Scientist: How does the starting minibinder sit on its target, the Runella alkyl hydroperoxide reductase subunit C/thiol specific antioxidant domain-containing protein?

The target sequence is: MVWSKLVLFMSFYLCGLAAHSQGRLFVFYDTECPICQKTTKRLQEMYDKYGQNVAFTAVFSTKSLKKSEIKAFAKEYQFTLPYVIDRKHKLVKRYDARTTPEVVLLNAQDQEVYRGAVDNQFFGLGKYRPKTTEFYLQNALEALTSGKAISPTRTEPVGCLINRRKSD

The 65-residue starting binder is: DDEEDFERFLRQVENTDEPMLMVALMDNPGLSPEEAMKKYRASKGFKDFDDFFEYKLRRWRRSLQ

Folding the sequences together gives this model.
Amino acid sequence: MVWSKLVLFMSFYLCGLAAHSQGRLFVFYDTECPICQKTTKRLQEMYDKYGQNVAFTAVFSTKSLKKSEIKAFAKEYQFTLPYVIDRKHKLVKRYDARTTPEVVLLNAQDQEVYRGAVDNQFFGLGKYRPKTTEFYLQNALEALTSGKAISPTRTEPVGCLINRRKSD
Amino acid sequence: DDEEDFERFLRQVENTDEPMLMVALMDNPGLSPEEAMKKYRASKGFKDFDDFFEYKLRRWRRSLQ
């Protein structure tokens, strides 16, 4: 009885100390972007699978965005990722994010190991695939968490332009 | 300046046309681009393009506060 409680207690502490130890993912996002809206289910599935090993942060950079609008988006699209509102574009500028959705994956040493699109479902004016054939972010997350090399390390994001204000 | 900011807003609205069309066509296969966009705007609660533009304009004006 006492011995088994001690083992459970130690397991709980070790699990908590290992949380998010393999990297960080910034997801540049917008509640009004049609491609973000369409992408949310797949992004949520990746968060559910990898979120214990990799710290996910959605980055909302629209200056006028209200927290209530993010809460409404979260309810409508079953979005539960942790998020920040980057009103001064600090993260947008640090990572030179141009598009929503656009992702930046960092390893445990804060080195960028992947950036670009979530997948290849959208790839040009009026062009989309009925079925996604390249799972860039999911493959990058699997490779990172398995200690394997990530390929490709960069893709071109397709989505909505981030409005980077001159006077921020 | 205010003119430059408004022109940037207009470009941003124009730049959302491609993402909107991509999703509209994906959600409404077999419809023309015009009809797919009409259905897309309706699915988001907009009566027409003018209603959508007024919504975007209101949000932009909030960003100037």
């Amino acid at each position: 009885m006492v011995w088994s409680k001690l083992v459970l207690f130690m397991s709980f502490y070790l699990c908590g100390l290992a949380a998010h130890s393999q990297g960080r993912l910034f997801v540049f996002y917008d509640t009004e972007c049609p491609i973000c809206q369409k992408t949310t289910k797949r992004l949520q599935e990746m968060y559910d699978k990898y979120g214990q090993n990799v710290a996910f942060t959605a980055v909302f950079s629209t200056k006028s965005l209200k927290k209530s609008e993010i809460k409404a988006f979260a309810k409508e699209y079953q979005f539960t990722l942790p998020y920040v509102i980057d009103r001064k574009h600090k993260l947008v500028k640090r990572y030179d994010a141009r598009t929503t959705p656009e992702v930046v994956l960092l390893n445990a040493q804060d080195q960028e190991v992947y950036r670009g699109a979530v997948d290849n479902q959208f790839f040009g004016l009026g062009k989309y695939r009925p079925k996604t054939t390249e799972f860039y972010l999911q493959n990058a997350l699997e490779a990172l968490t398995s200690g394997k090399a990530i390929s490709p390390t960069r893709t071109e994001p397709v989505g909505c332009l981030i409005n980077r204000r001159k006077s921020d | 300046d205010d003119e430059e900011d408004f022109e940037r807003f207009l470009r941003q609205v124009e730049n959302t046309d491609e993402p909107m069309l991509m999703v509209a066509l994906m959600d409404n296969p077999g419809l023309s681009p015009e009809e797919a966009m009409k259905k897309y705007r309706a699915s988001k609660g907009f009566k027409d393009f003018d209603d959508f533009f007024e919504y975007k304009l209101r949000r932009w004006r909030r960003s100037l506060q």

Colleague: All structures and binding outcomes here are computed, not measured, and may be mistaken. In the binder's first helix, Pro19, Met20, Met22, Val23 and Met26 cover a largely nonpolar target surface including Pro34, Ile35, Phe122, Leu125 and Tyr128. Binder Glu4 and Asp27 form salt bridges with target Lys166 and Lys38, respectively. The second helix reaches target Pro34, Gln37 and Tyr77, and the third meets target Glu32, Ser64, Lys66 and Glu69. This design is our first template, the running best against which each round is judged.

Scientist: What does V23M do in the first helix?

Colleague: It ranks far worse. Binder Val23 fits against target Pro34, Lys38 and Phe122, whereas the methionine variant cannot be placed reliably. A longer side chain may simply not fit there.

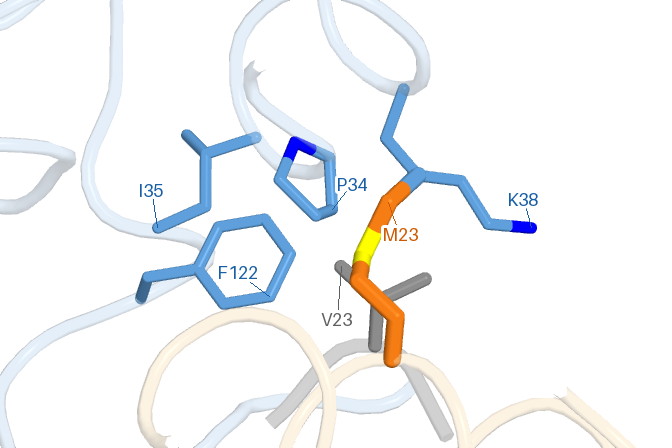
V23M near target Pro34, Ile35, Lys38 and Phe122, with the old side chain gray, the new one orange and target residues blue. In every panel, a dashed line is a polar contact in that particular model; the text goes by what most predictions agree on, which may be fewer bonds.

Scientist: And E4A together with D27N?

Colleague: The pair is predicted to be very harmful. It removes the charges that pair with target Lys166 and Lys38, and no dependable binding arrangement emerges. Those salt bridges may help orient the helix, but neither substitution can be blamed individually.

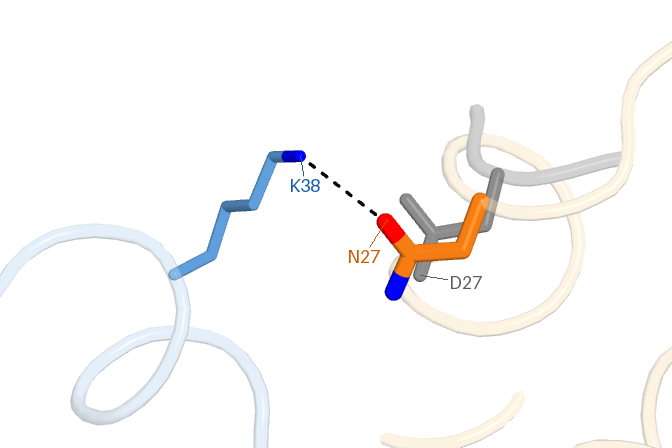
D27N beside target Lys38.

Scientist: How does M26W fare?

Colleague: Far worse than the template. Binder Met26 lies against target Gln121, Phe122 and Tyr128, but with tryptophan the binder's placement becomes uncertain. Perhaps a rigid double ring cannot follow a surface that flexible methionine can.

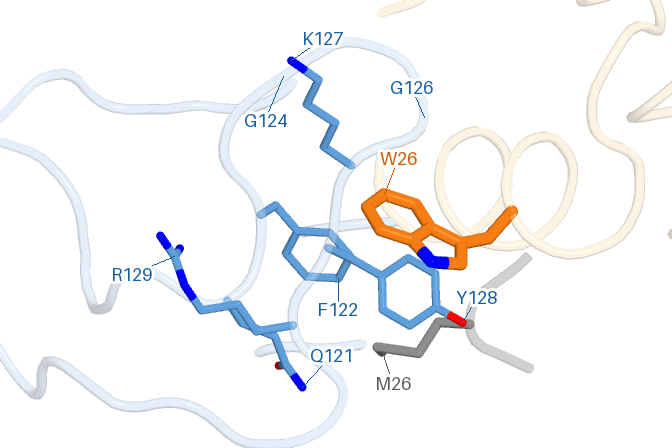
M26W, laid onto the earlier design's pose, near target Gln121, Phe122 and Tyr128.

Scientist: What about M22R, one turn earlier?

Colleague: That ranks worse. Binder Met22 contacts target Phe122, Gly124, Leu125 and Val158. Arginine keeps the Val158 contact and hydrogen bonds to the Phe122 and Gly124 backbones, while binder Arg8 and Gln12 lose contacts farther along. The new bonds probably do not repay the lost packing and the cost of partly burying a charge.

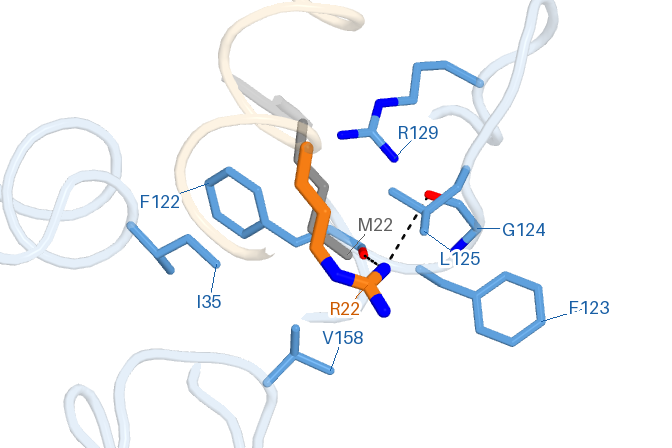
M22R among target Phe122, Gly124, Leu125 and Val158.

Scientist: What comes of N15I in the same helix?

Colleague: It is predicted to be harmful. Isoleucine rests on target Leu161, as asparagine does, but binder Gln12 loses its packing against target Asn163, and binder Arg62 its hydrogen bond to target Ser64. The local contact does not explain the decline.

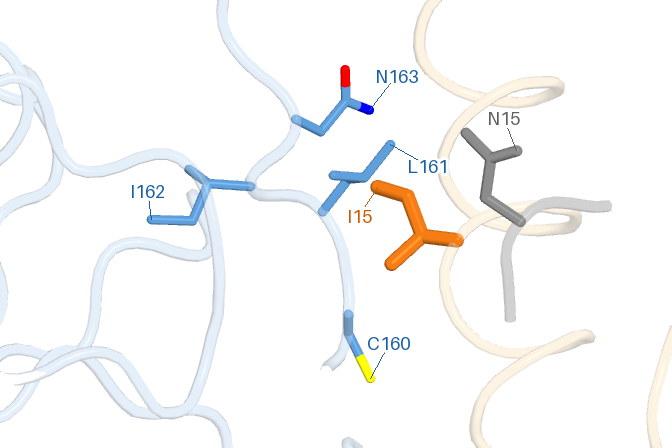
N15I beside target Cys160, Leu161, Ile162 and Asn163.

Scientist: And R62K, near the end of the third helix?

Colleague: It ranks about the same, so the template stays. Lysine gives up arginine's bonds to target Ser64 and Glu69 and still puts a positive charge near target Lys66. New salt bridges from binder Lys56 and Arg59 to target Glu32 may compensate.

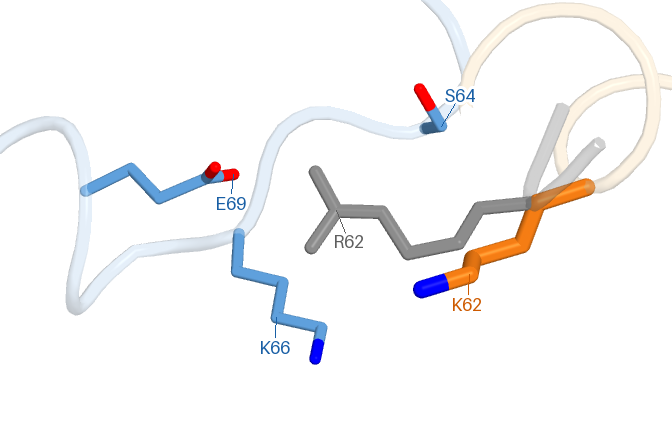
R62K with target Ser64, Lys66 and Glu69.

Scientist: What happens with T16M in the first helix?

Colleague: It is predicted to be helpful and enters the template. Binder Thr16 has no consistent partner, whereas methionine reaches target Pro34. Binder Glu18 also gains contact with target Gly124, and binder Lys56 and Arg59 pair with target Glu32. Methionine's longer reach and greater preference for helices could both contribute.

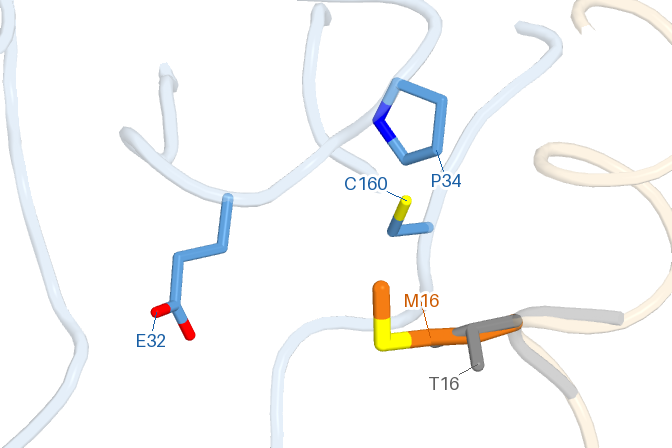
T16M near target Glu32, Pro34 and Cys160.

Scientist: How does R62E compare with that template?

Colleague: It ranks better and is carried forward alongside T16M. Glutamate only grazes target Ser64, giving up arginine's hydrogen bond there and its salt bridge with target Glu69. However, it removes the positive charge beside target Lys66. Relief of that repulsion is a plausible reason, and would also explain why R62K brings no gain.

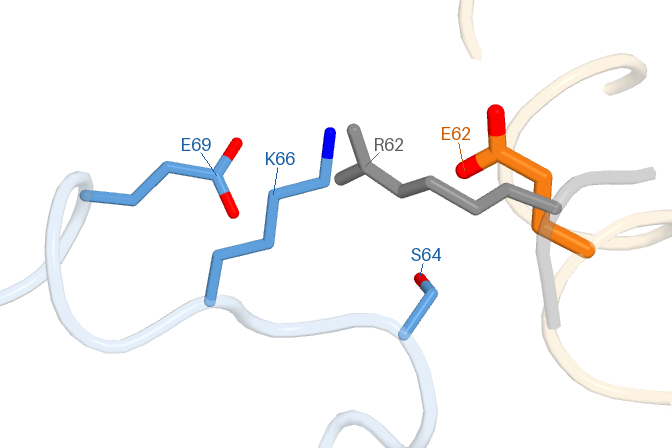
R62E with target Ser64, Lys66 and Glu69.

Scientist: Back in the first helix, what does L25K do?

Colleague: It ranks worse. Binder Leu25 now only brushes target Gly126 and Tyr128, while lysine lies against that tyrosine and hydrogen bonds to it through its own backbone. But binder Asn15, Glu18 and Pro19 each lose a contact, so the local gain may cost some fit elsewhere.

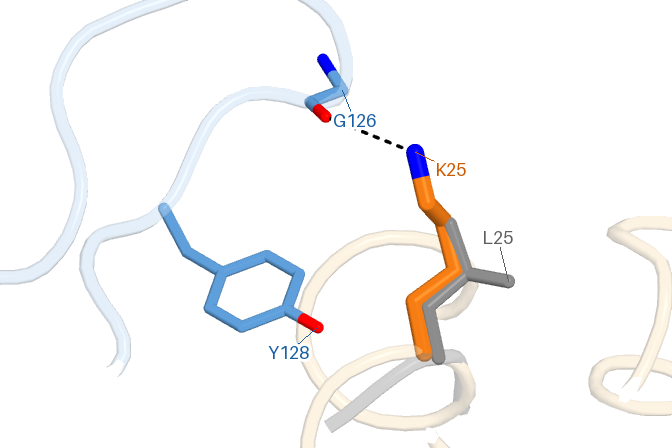
L25K beside target Gly126 and Tyr128.

Scientist: And the charge reversal E18R?

Colleague: The prediction is that it is harmful. From the first helix, binder Glu18 touches target Gly124 and Leu125 and hydrogen bonds to the backbone of target Leu125 and Gly126. Arginine retains only the packing against Leu125. Glutamate can accept hydrogen bonds from backbone amides, a role that arginine's side chain cannot fill, which may be the cause.

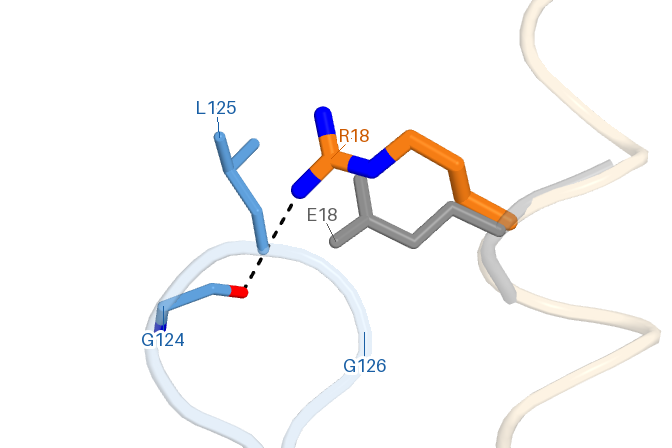
E18R next to target Gly124, Leu125 and Gly126.

Scientist: What about M16I?

Colleague: It ranks worse, although isoleucine packs against target Pro34 and Cys160, where this template's methionine only skims target Glu32 and Pro34. Binder Glu18, Met22 and Ser63 lose contacts. Like the original threonine, isoleucine branches next to the backbone, which may suit this helical position poorly.

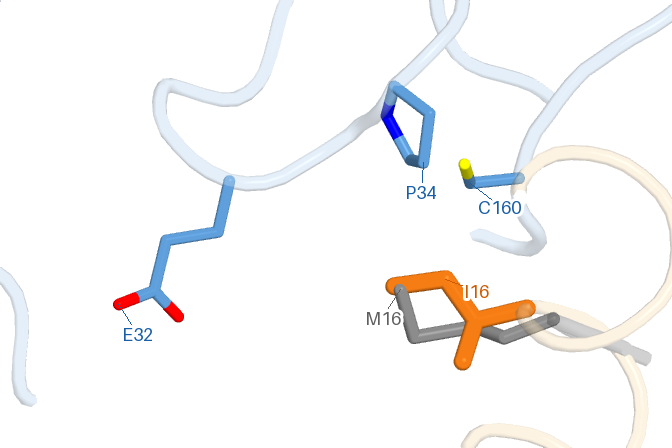
M16I near target Glu32, Pro34 and Cys160.

Scientist: How does the round with N15F go?

Colleague: That substitution is predicted to be very harmful. In this template, binder Asn15 both touches target Leu161 and hydrogen bonds to its backbone, while phenylalanine finds no lasting contact. Together with N15I, this suggests that the site prefers a small polar side chain.

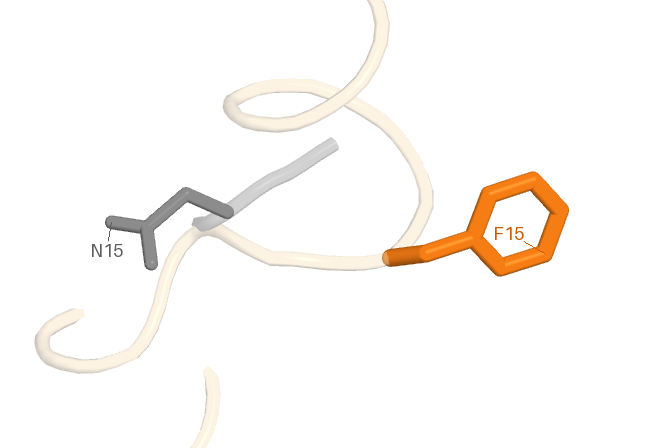
N15F, with the old binder laid onto the new pose and no target residue close enough to draw.

Scientist: And M20Y?

Colleague: It ranks far worse. Both side chains rest on target Pro34, but binder Asn15 and Ser63 lose hydrogen bonds to target Leu161 and Arg165, respectively. The ring might shift the binder, though the contacts do not readily explain so large a drop.

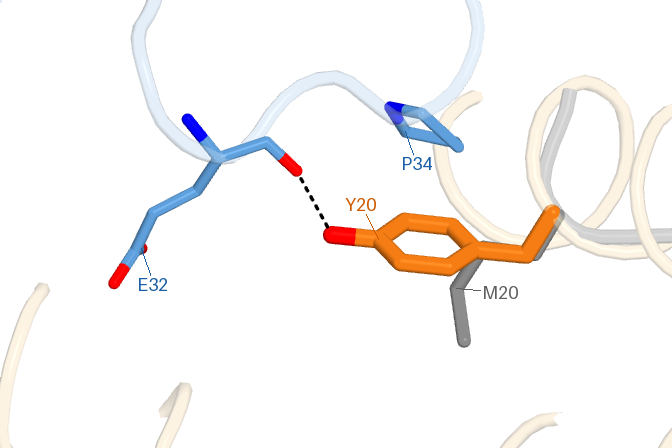
M20Y beside target Glu32 and Pro34.

Scientist: What if M20R and L25F come together?

Colleague: They are predicted to be very harmful. The template's Met20 covers target Pro34 and its Leu25 lightly touches target Gly126 and Tyr128, but the variant has no trustworthy placement. A charge may be unwelcome against the proline ring, although either substitution could be responsible.

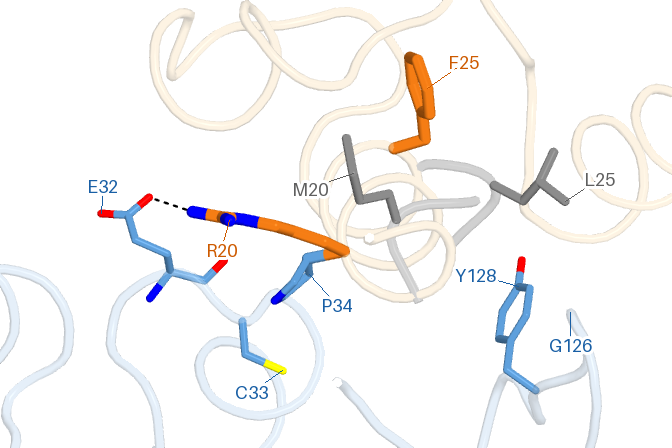
M20R and L25F with target Glu32, Cys33, Pro34, Gly126 and Tyr128.

Scientist: How about R8M in the first helix with Y55R in the third?

Colleague: The combination ranks worse. Binder Met8 spreads over target Asn163, Arg164 and Arg165, where arginine meets only Arg165. Binder Arg55, however, loses tyrosine's packing and hydrogen bond with target Glu32, and binder Gln12 and Asn15 lose their bonds to target Leu161. The losses may outweigh the gains, but the two effects cannot be separated.

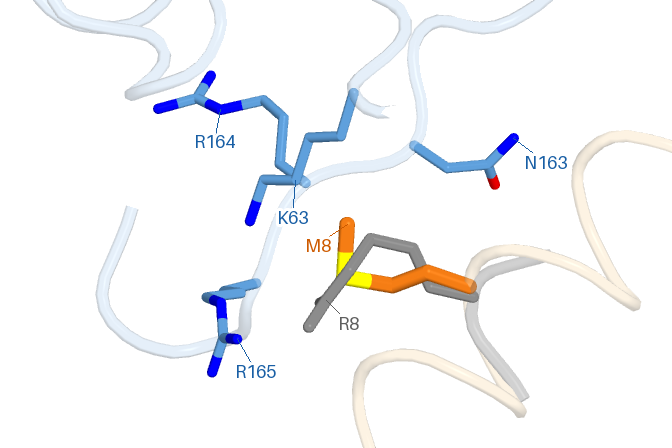
R8M, with the old binder laid onto the new pose, near target Lys63, Asn163, Arg164 and Arg165.

Scientist: And D5Y with P19I, both in the first helix?

Colleague: This pair ranks better and joins the template. Binder Asp5 hardly reaches the target, whereas Tyr5 lies along target Asn163, Arg164 and Arg165, its backbone hydrogen bonding to Asn163. Binder Ile19 keeps proline's contacts with target Pro34, Ile35, Gly159 and Cys160 and adds Leu125, while binder Glu18 loses its hydrogen bond to that leucine. Broader packing and a more regular helix without proline could both help, so neither substitution gets sole credit.

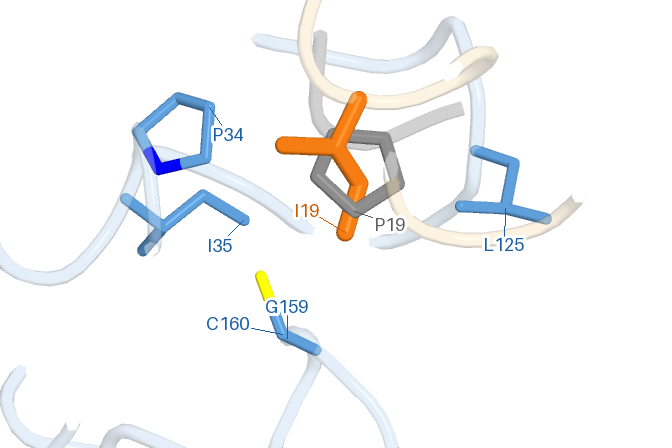
P19I among target Pro34, Ile35, Leu125, Gly159 and Cys160.

Scientist: What does M16Q do on that template?

Colleague: It is predicted to be harmless, but is not kept. Methionine's packing, now against target Cys160, gives way to a hydrogen bond with the backbone of target Glu32. Across the variants at this position, a flexible side chain with no branch near the backbone seems to matter more than hydrophobicity.

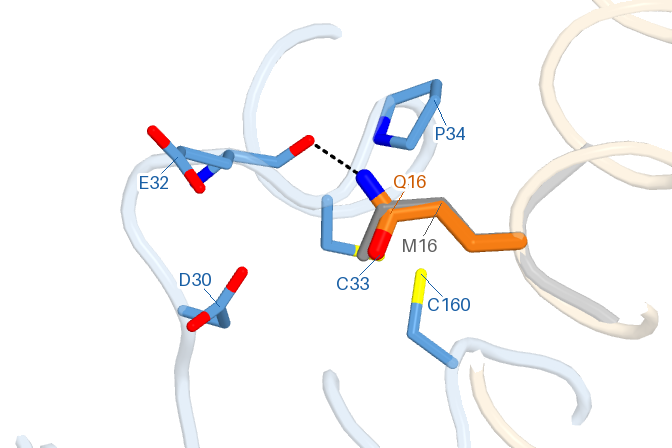
M16Q near target Glu32, Pro34 and Cys160.

Scientist: And R59M in the third helix?

Colleague: It ranks level with the template, which stays. Arginine's salt bridge to target Glu69 and side-chain bond to target Ser64 disappear, but methionine packs against that serine and keeps the bond from its own backbone. A new salt bridge between binder Glu62 and target Lys66 may balance the loss.

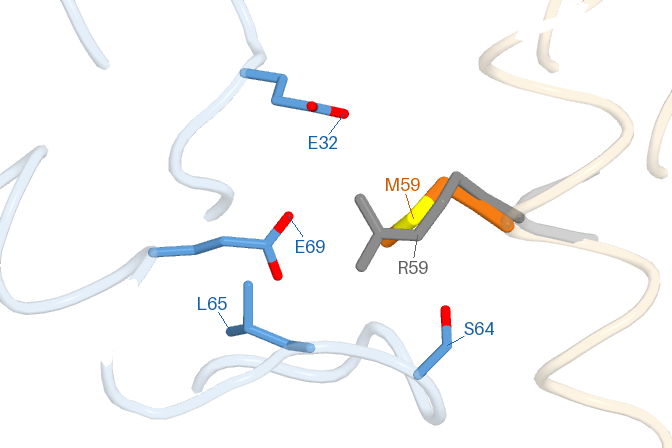
R59M with target Glu32, Ser64, Leu65 and Glu69.

Scientist: What about E18F?

Colleague: The ranking is essentially unchanged, and the substitution is not adopted. Binder Glu18 now only grazes target Leu125, and phenylalanine has no steady partner. There is probably less to lose than with E18R, whose template still has glutamate's hydrogen bonds.

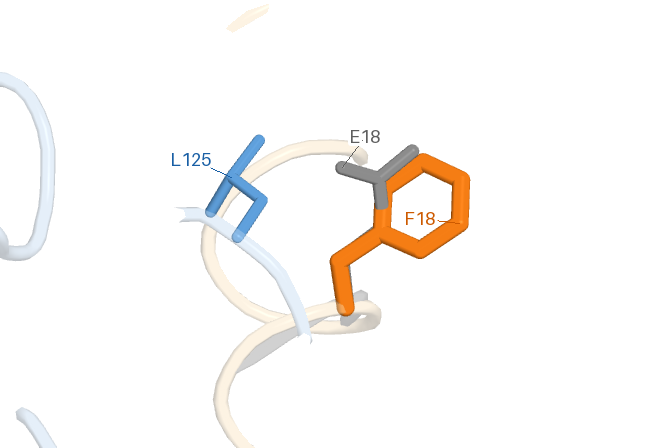
E18F near target Leu125.

Scientist: Which design is best overall?

Colleague: The one carrying D5Y, T16M, P19I and R62E. It ranks far better than the start, and its interface is predicted with confidence.

Its sequence is: DDEEYFERFLRQVENMDEIMLMVALMDNPGLSPEEAMKKYRASKGFKDFDDFFEYKLRRWRESLQ

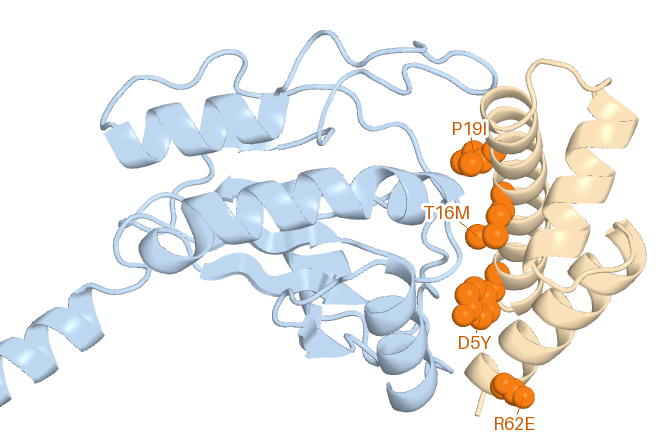
The final complex, with the target pale blue, the binder pale orange and the side chains changed by D5Y, T16M, P19I and R62E as orange spheres.

Scientist: So what does this target want from a binder?

Colleague: The predictions favor a nonpolar helix face over target Pro34, Ile35, Phe122 and Tyr128, made of binder Ile19, compact Val23 and flexible methionines at 20, 22 and 26. Beside it, they favor small, polar binder Asn15 against the backbone of target Leu161, and methionine or glutamine at binder position 16. Binder Tyr5 extends the interface along target Asn163 to Arg165, though its benefit is seen only together with Ile19.

Around the edges, they favor acidic binder residues at 4, 27 and 62, near target lysines, and binder Tyr55 against target Glu32, with the evidence for 4, 27 and 55 coming from paired substitutions. Binder positions 18 and 59 tolerate some change in the final template. In the binder, the predictions argue against a longer side chain at 23, aromatic rings at 20 or 26, hydrophobic replacements at 15, branching near the backbone at 16, and positive charges at 18, 22, 25 or 62.